# Fitting an antibody to a charged loop and its neighbouring strands

The site on this GNAT-family acetyltransferase poses a mixed chemical problem. A loop interleaving charged and hydrophobic side chains lies beside strands bearing greasy and polar groups, so a binder must cover nonpolar surface without leaving charges stranded.

Target sequence: MTPEGLVVRAARREDAAEVRRLSMSFTPAAQEVPPEVFHSRFAQFLADASWCLPVAQARGRLIGYGLAQDFGPGLRATFTTGRVHDVFVDPDTRLGGTGRALMNFIFDWSRARPQPMILDWQASPSAIGFYEALGFTADRVGDFPEYPGFTLDHRIGHSLRYIAPIPTTARAMEGDH

Starting antibody Fv: VH: QVQLKQSDAELVKPGASVKISCKASGYTYGSPNMHWVKQKPEQGLDWIGYINLIKGIAKYNEKFKDKVTLTADKSSSTASMHLNSLTSEDSAVYFCKRRPVVFEYWGQGTTLTVSS VL: DILMTQSHKFMSTSVGDRVSITCKASQDIKKALAWYQQKPGRSPKVLIYSASIRHTGVPDRFTGSGSGTDFTLTISNVQSEDLTDYFCQQPRSLPLTFGVGTKLELK

The predicted pose of the binder on its target:
């Protein structure tokens, strides 16, 4: 818990409706499954250790969520790969550090995997500065769309440098994946 | 282990068309983009474009968009590059490559010789 | 388009020497730069990504440095197998662009 009143925790089954609401703000006009299909899939994700689904809670309501996946190692690999699919923070929130807290939850989860994880994600133009302030550099053109790609490779020991504190006067805002 | 296997060398006449293929095998993760690169003898590398192996959507370097058409066959994990209206300037080694995350995989190269 | 310039197409060196190959980007690319080695008749092999991070299996005599627009690949204790071509590439912005390369030759 970094900002006053902010809690980042693993999602629970009862969070499904609020996570669905937040996810619709994240990808507007996307194809939407019916609420009952969403809730069923949400429960499956919570039961599957290969998924990481943190939520950010303030004043009894959710103001953000993250979603990451462990794809698992190949048969002979000594490492695993993973991807941060979503990091969304309600743009009306005034709680700075929410996106950082969600990413730190995901980074801690990725560090704890049984195999060293190579974790990747892509950032929209509005989010690049946020990840750069965390100490990362985009290192490739992305694939969907061409948003720049970032990597946290736990095999090579970069994690401490990439998790440097953000200055207290800066606010990081995440509107897109 | 991920492997990219390209089709054999081609010797073609000016004005003809040719298709160069690249088959991906092994474990796939991260970006599904297959990139294509041209290398003329004793010269640098030119990025041609990429195609998304899952969605079939292509992006082209402007300098190649009238020369090259990229396609993908999802069922065989094969990308293909069609070059039209060949001239001697198209004689080169053509590579496919992938960078799913930090690892890079390159095909062995396909030599195209355009000769009258 | 981001132009990648390697000012020296050829460099002469001896086994055991220290050599530095430079690459300049036409605009700020931060640390989004890769270095490649290519032996005759072979596909390029990535040595360095993100300007300074060695790819798995690359000997520690290869060191990448720089950020912004000016980048350097340094080879300490040059080995005979290192006498080949090296080029830089920015992988962040389309169109992806490469330097024309620097060939290391025996003095």
């Amino acid at each position: 818990m970094t900002p006053e009143g902010l809690v980042v925790r693993a999602a629970r089954r009862e969070d499904a409706a609020e996570v669905r609401r937040l996810s619709m703000s994240f990808t507007p006009a996307a194809q939407e499954v019916p609420p009952e299909v969403f809730h069923s899939r949400f429960a499956q994700f919570l039961a599957d250790a290969s998924w990481c689904l943190p939520v950010a809670q303030a004043r009894g309501r959710l103001i953000g969520y993250g979603l990451a996946q462990d794809f698992g190692p190949g048969l002979r690999a000594t490492f695993t790969t993973g991807r941060v699919h979503d990091v969304f923070v309600d743009p009306d929130t005034r709680l700075g550090g929410t996106g950082r807290a969600l990413m730190n939850f995901i980074f801690d989860w990725s560090r704890a995997r049984p195999q060293p994880m190579i974790l990747d994600w892509q950032a929209s133009p509005s989010a690049i500065g946020f990840y750069e302030a965390l100490g990362f550099t985009a290192d490739r053109v992305g694939d969907f769309p061409e948003y720049p790609g970032f990597t946290l490779d736990h095999r090579i020991g970069h994690s401490l440098r990439y998790i440097a504190p953000i200055p207290t006067t800066a606010r990081a805002m995440e509107g897109d994946h | 282990q991920v492997q990219l296997k390209q089709s054999d060398a081609e010797l073609v006449k000016p004005g003809a068309s040719v298709k160069i293929s690249c088959k991906a095998s092994g474990y796939t993760y991260g970006s599904p983009n297959m990139h294509w690169v041209k290398q003329k003898p004793e010269q640098g590398l030119d990025w041609i474009g990429y195609i998304n192996l899952i969605k079939g959507i292509a992006k082209y370097n402007e300098k190649f968009k009238d020369k090259v058409t990229l396609t993908a066959d999802k069922s065989s994990s094969t990308a293909s590059m069609h070059l039209n209206s060949l001239t001697s300037e198209d004689s080169a080694v053509y590579f496919c490559k992938r960078r799913p995350v930090v690892f890079e995989y390159w095909g062995q190269g396909t030599t195209l010789t355009v000769s009258s | 388009d981001i132009l990648m310039t390697q000012s020296h197409k050829f460099m002469s060196t001896s086994v055991g020497d220290r050599v530095s190959i430079t690459c300049k980007a036409s605009q700020d690319i931060k640390k989004a730069l890769a270095w490649y080695q290519q032996k005759p008749g072979r596909s390029p092999k990535v040595l360095i990504y993100s300007a300074s991070i060695r790819h798995t299996g690359v000997p520690d005599r290869f060191t990448g440095s720089g950020s912004g627009t000016d980048f350097t690949l340094t080879i300490s204790n040059v080995q005979s197998e290192d006498l080949t071509d090296y080029f830089c590439q920015q992988p962040r912005s389309l169109p992806l662009t490469f330097g024309v390369g620097t060939k290391l030759e025996l003095k």

Numbering runs sequentially along each chain rather than following an antibody scheme. All structures and changes in binding were computed, and none was checked by experiment. Each variant was built on the incumbent, the best design up to that point, and compared with it.

## 1. Heavy-chain position 55

Predicted binding after replacing K with S at heavy-chain position 55 was weaker. In CDR-H2, the lysine had rested against the target's F144, whereas the serine variant could not be placed reliably. Lysine's long hydrocarbon stem can cover an aromatic ring, and serine was probably too short.

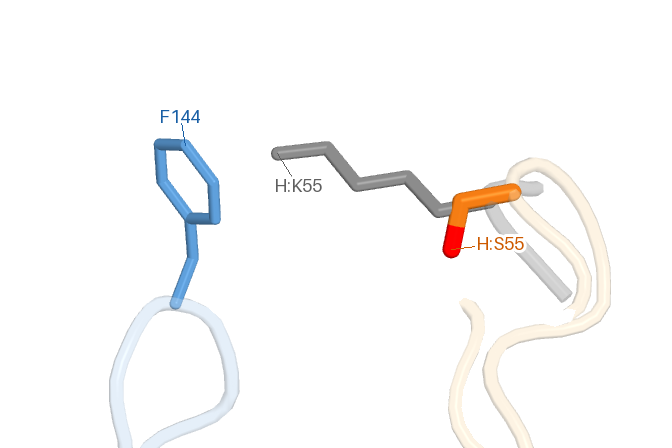
Heavy-chain K to S at position 55 near target F144, overlaid on the earlier pose, with the old side chain gray, the new one orange and target residues blue. These views use one predicted model apiece and draw its polar contacts as dashes; the text goes by what most predictions agree on, which may be fewer bonds.

## 2. Light-chain position 92

Here R to E at light-chain position 92 sharply lowered predicted binding. The CDR-L3 arginine had only grazed target E132, A138, R140 and V141, yet no convincing complex emerged without it. Reversing the charge near E132 may have introduced repulsion.

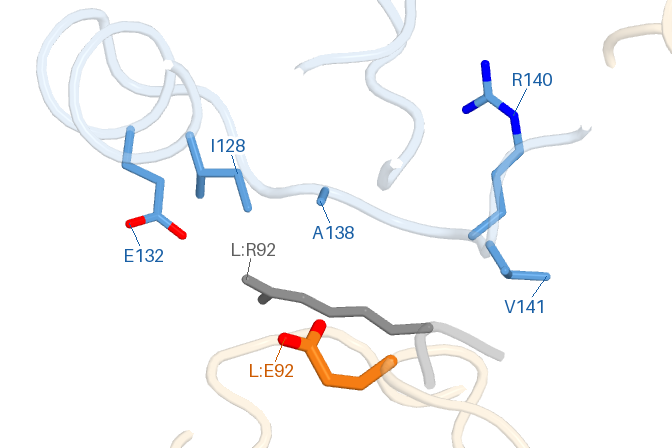
Light-chain R to E at position 92, overlaid on the earlier pose, with target E132, A138, R140 and V141.

## 3. Heavy-chain positions 100 and 102, light-chain position 56

This variant combined heavy-chain P to L at position 100 and V to F at position 102 with light-chain T to I at position 56, and was predicted to underperform the incumbent badly. Its pose was uncertain. In CDR-H3, P100 had made no lasting contact, while V102 had sat against target I118 and T151. In CDR-L2, T56 had hydrogen-bonded to target R155. Crowding by phenylalanine or loss of the threonine hydroxyl could have mattered, but neither was tested alone.

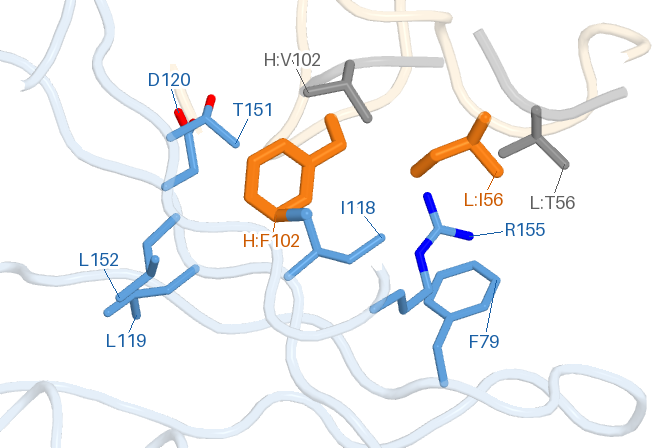
Heavy-chain V to F at position 102 and light-chain T to I at position 56, with target residues including F79, I118, T151 and R155.

## 4. Light-chain position 30

The variant with K to N at light-chain position 30 engaged the target far less strongly than the incumbent in the prediction. The CDR-L1 lysine had leaned on target T137, and with asparagine no dependable pose was found. Reach or positive charge may have mattered, with target E132 nearby.

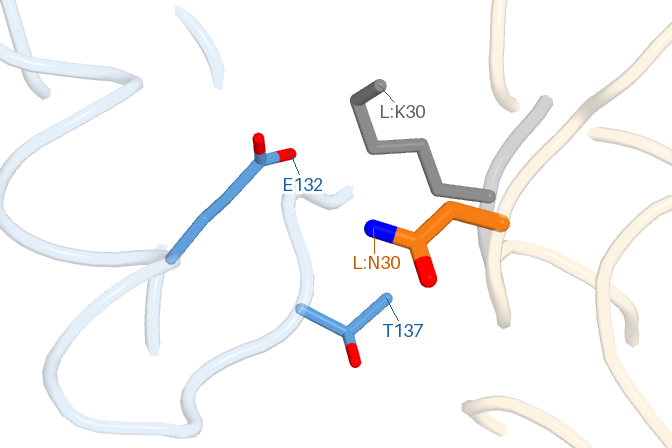
Light-chain K to N at position 30, with target E132 and T137.

## 5. Light-chain position 94

Modelled binding after L to E at light-chain position 94 was much weaker. This CDR-L3 leucine had brushed target V141 and E146, and the variant had no well-defined placement. A carboxylate would plausibly suit neither the hydrophobic valine nor the like-charged glutamate.

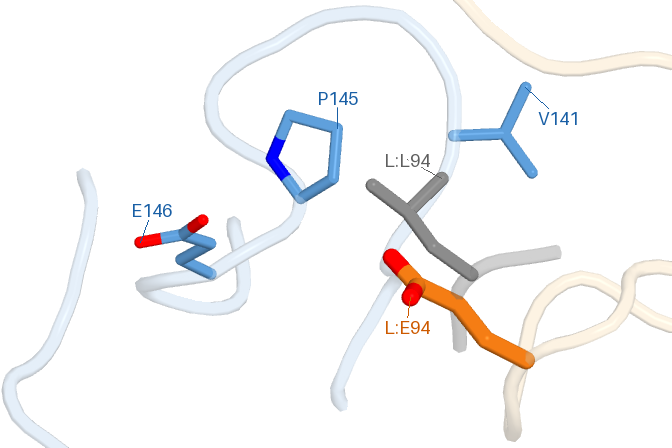
Light-chain L to E at position 94, with target V141, P145 and E146.

## 6. Light-chain position 91

Replacing P with D at light-chain position 91 greatly lowered predicted binding. The CDR-L3 proline had lain against target R140 and shared a backbone hydrogen bond with V141. The variant yielded no trustworthy pose, perhaps because it brought an acid close to target D139.

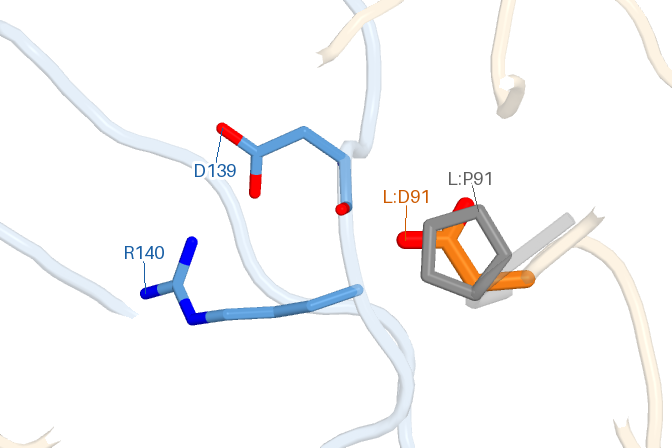
Light-chain P to D at position 91, overlaid on the earlier pose, with target D139 and R140.

## 7. Heavy-chain positions 50 and 100, light-chain position 94

With heavy-chain Y to F at position 50, heavy-chain P to F at position 100 and light-chain L to Y at position 94, the binder was predicted to outperform the incumbent by a wide margin. All three were carried forward.

Position 50, in CDR-H2, lost its hydrogen bond and packing with target E146. However, F100 reached target F71, where proline had offered nothing steady, and Y94 settled against target V141 and E146, which leucine had only skimmed. Elsewhere, heavy-chain S31 gained a hydrogen bond to target D143, while light-chain T56 lost its bond to R155. Broader aromatic packing probably helped, although no single replacement could be credited.

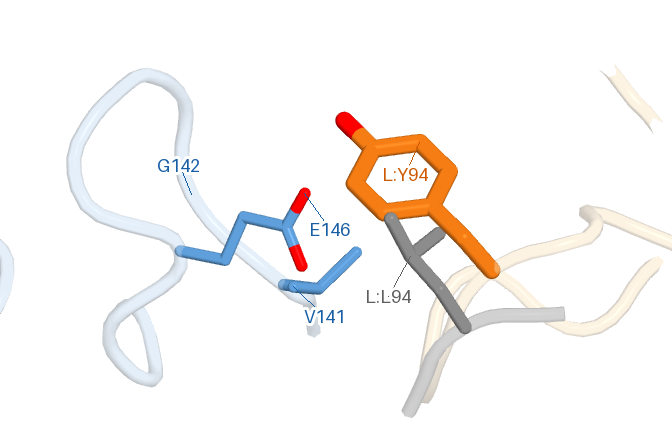
Light-chain L to Y at position 94, with target V141, G142 and E146.

## 8. Heavy-chain position 27

The variant with Y to E at heavy-chain position 27 was predicted to engage the target about as strongly as the incumbent, which was retained. Neither side chain at this CDR-H1 position made steady contact, which likely explains why so drastic a change was tolerated.

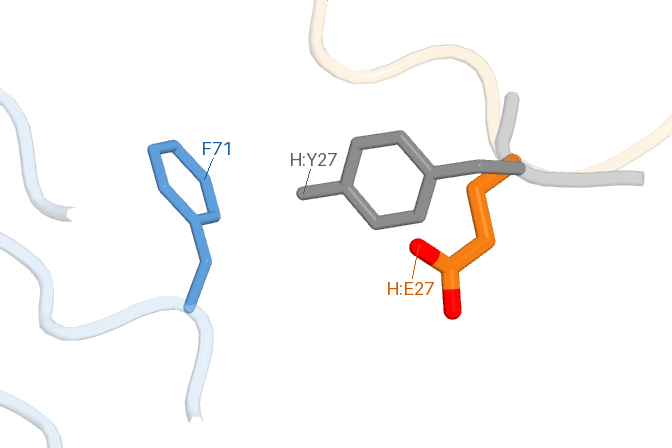
Heavy-chain Y to E at position 27, with target F71.

## 9. Heavy-chain position 32

Predicted binding after P to V at heavy-chain position 32 was about the same. The CDR-H1 proline's slight contact with target D143 disappeared, while heavy-chain H35 and F50 picked up contacts with that aspartate. These rearrangements brought no clear benefit, and proline stayed.

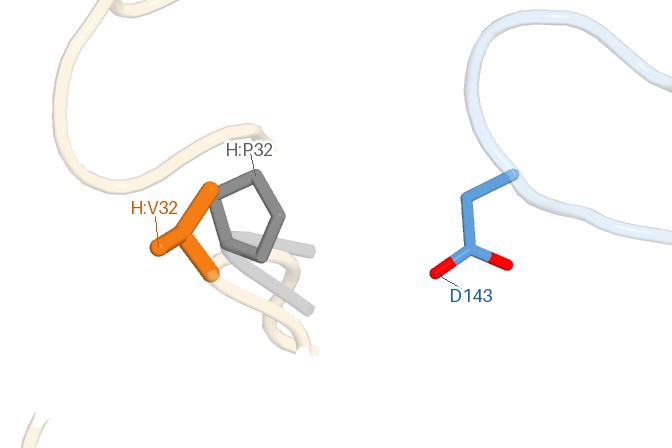
Heavy-chain P to V at position 32, with target D143.

## 10. Heavy-chain position 33

Here N to S at heavy-chain position 33 raised predicted binding, and the variant became the incumbent. Both side chains hydrogen-bonded to target D143 and lay against it, so the differences were in their surroundings. Heavy-chain N52 gained a hydrogen bond to the D143 backbone, and F50 met target P145. Heavy-chain R99 moved from the like-charged target R140 onto V141, although heavy-chain K59 lost its salt bridge to E146. The smaller serine may have let the target loop seat more closely against CDR-H1 and CDR-H2.

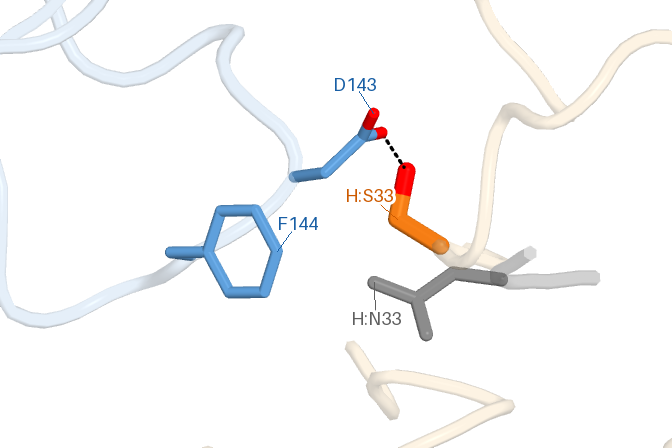
Heavy-chain N to S at position 33, with target D143 and F144.

## 11. Heavy-chain position 100

With F to I at heavy-chain position 100, the binder was expected to underperform the incumbent. Isoleucine failed to maintain the contact with target F71, and heavy-chain N52 lost its bond to the D143 backbone. Hydrophobicity alone seemed insufficient, and the ring's reach and flat face probably mattered.

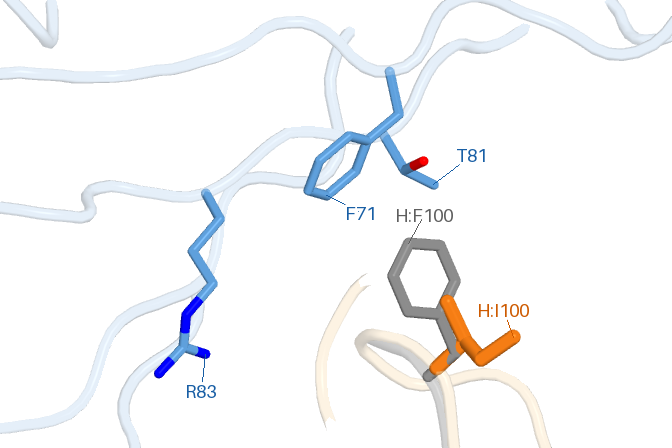
Heavy-chain F to I at position 100, with target F71, T81 and R83.

## 12. Heavy-chain positions 50 and 103, light-chain position 30

The variant carrying heavy-chain F to L at position 50, heavy-chain F to D at position 103 and light-chain K to R at position 30 engaged the target far less strongly in the model, and its pose shifted. L50 kept contact with target D143 but exchanged P145 for F144. In CDR-H3, F103 had covered target F79 and T81, whereas aspartate scarcely reached F79. R30 formed a salt bridge to target E132, which lysine had merely rested against, but heavy-chain R99 returned to the like-charged R140. Putting an acid on the hydrophobic patch was a likely cost, though the replacements were not separated.

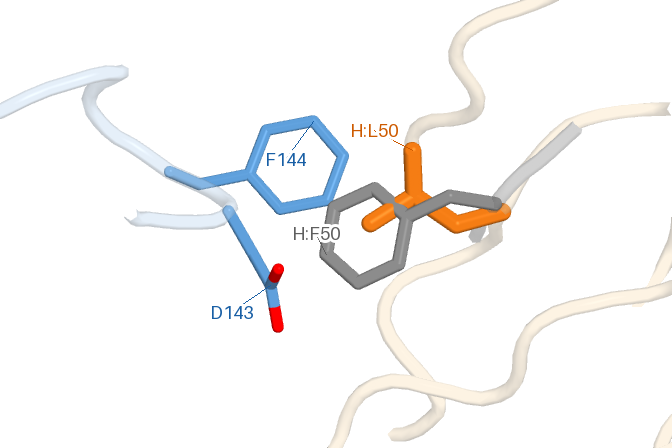
Heavy-chain F to L at position 50, with the old binder overlaid on the new pose and target D143 and F144 drawn.

## 13. Light-chain position 32

Computed binding after A to H at light-chain position 32 was far weaker. The CDR-L1 alanine had lightly touched target T137, A138 and D139, and the histidine variant found no reliable pose. There was probably too little room for a ring.

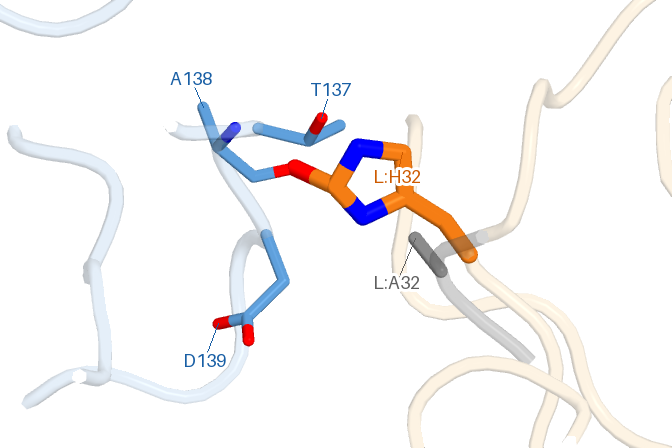
Light-chain A to H at position 32, with target T137, A138 and D139.

## 14. Light-chain position 91

Here P to R at light-chain position 91 raised predicted binding, and the replacement was kept. Arginine preserved the incumbent's backbone hydrogen bond, by now made with target R140, and its packing against V141, but gave up the contact with D139. The contacts did not explain the gain. A positive charge near D139 would fit the earlier result with aspartate, but no salt bridge appeared.

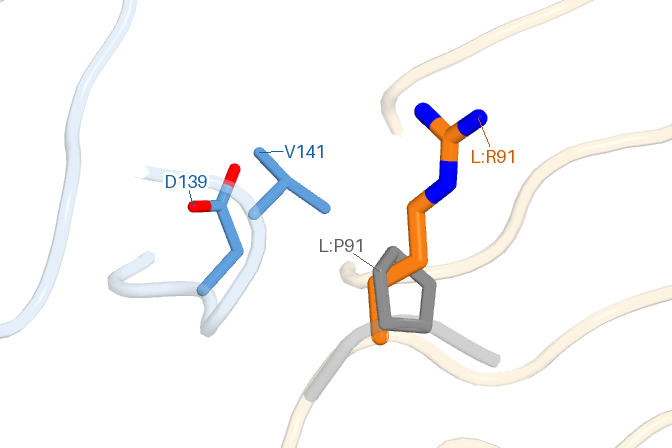
Light-chain P to R at position 91, with target D139 and V141.

## 15. Heavy-chain position 29

With Y to W at heavy-chain position 29, the binder was predicted to perform like the incumbent. Both CDR-H1 rings lay against target F71. Tryptophan also reached Q69, apparently to little effect, so tyrosine remained.

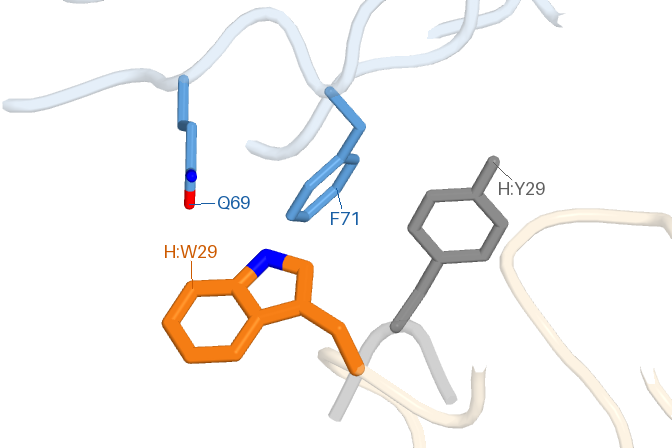
Heavy-chain Y to W at position 29, with target Q69 and F71.

## 16. Heavy-chain position 30

The variant with G to K at heavy-chain position 30 had about the same modelled affinity as the incumbent and was not adopted. The CDR-H1 glycine had just grazed target D176, and lysine made no lasting contact despite its complementary charge.

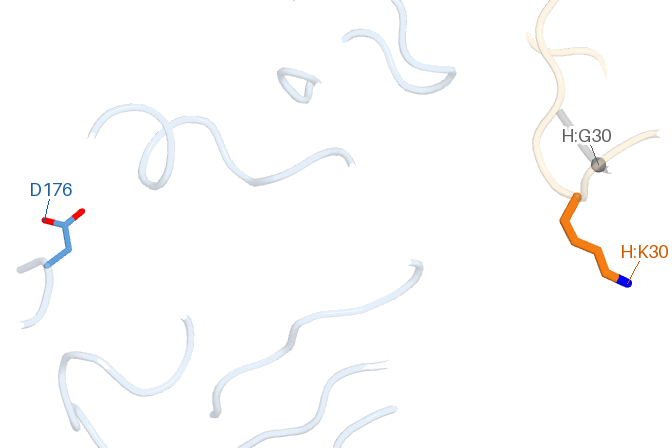
Heavy-chain G to K at position 30, with target D176.

## What this target wants

The best design was variant 14, with a confidently modelled interface and predicted binding far stronger than the start's. It carried heavy-chain S33, F50 and F100 and light-chain R91 and Y94.

Final sequence: VH: QVQLKQSDAELVKPGASVKISCKASGYTYGSPSMHWVKQKPEQGLDWIGFINLIKGIAKYNEKFKDKVTLTADKSSSTASMHLNSLTSEDSAVYFCKRRFVVFEYWGQGTTLTVSS VL: DILMTQSHKFMSTSVGDRVSITCKASQDIKKALAWYQQKPGRSPKVLIYSASIRHTGVPDRFTGSGSGTDFTLTISNVQSEDLTDYFCQQRRSYPLTFGVGTKLELK

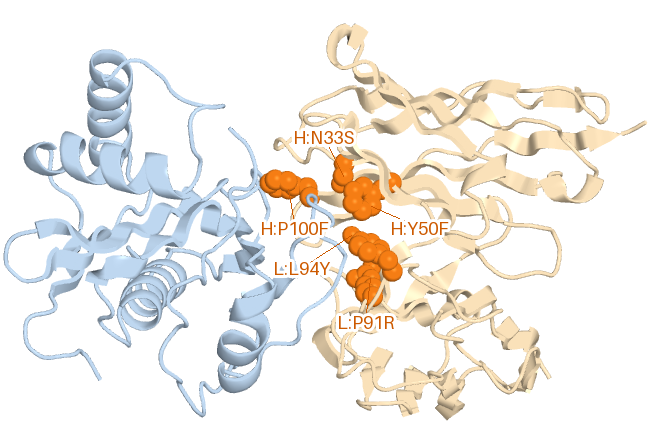
The final complex, with the target pale blue, the binder pale orange and side chains that differ from the start as orange spheres.

On the target's hydrophobic surface, the predictions favored aromatic cover. Heavy-chain F100 met F71, as did position 29, where tyrosine or tryptophan served. Heavy-chain F103 covered F79 and T81, with V101 and V102 against I118.

Along the target loop, they favored small hydrogen-bond donors at D143, namely heavy-chain S31 and S33, supported by N52. The long stem of heavy-chain K55 suited F144, while the rings of heavy-chain F50 and light-chain Y94 lay against P145. On the light chain, long basic side chains were preferred at positions 30, 91 and 92, with R91 bonding backbone to backbone with target R140 and R92 ultimately pairing with E132.

The predictions argued against acids at light-chain positions 91, 92 and 94 and, less certainly, heavy-chain 103. They also disfavored bulk at light-chain 32 and shorter side chains at light-chain 30 and heavy-chain 55 and 100. The replacements tried at heavy-chain positions 27, 30 and 32 made little predicted difference.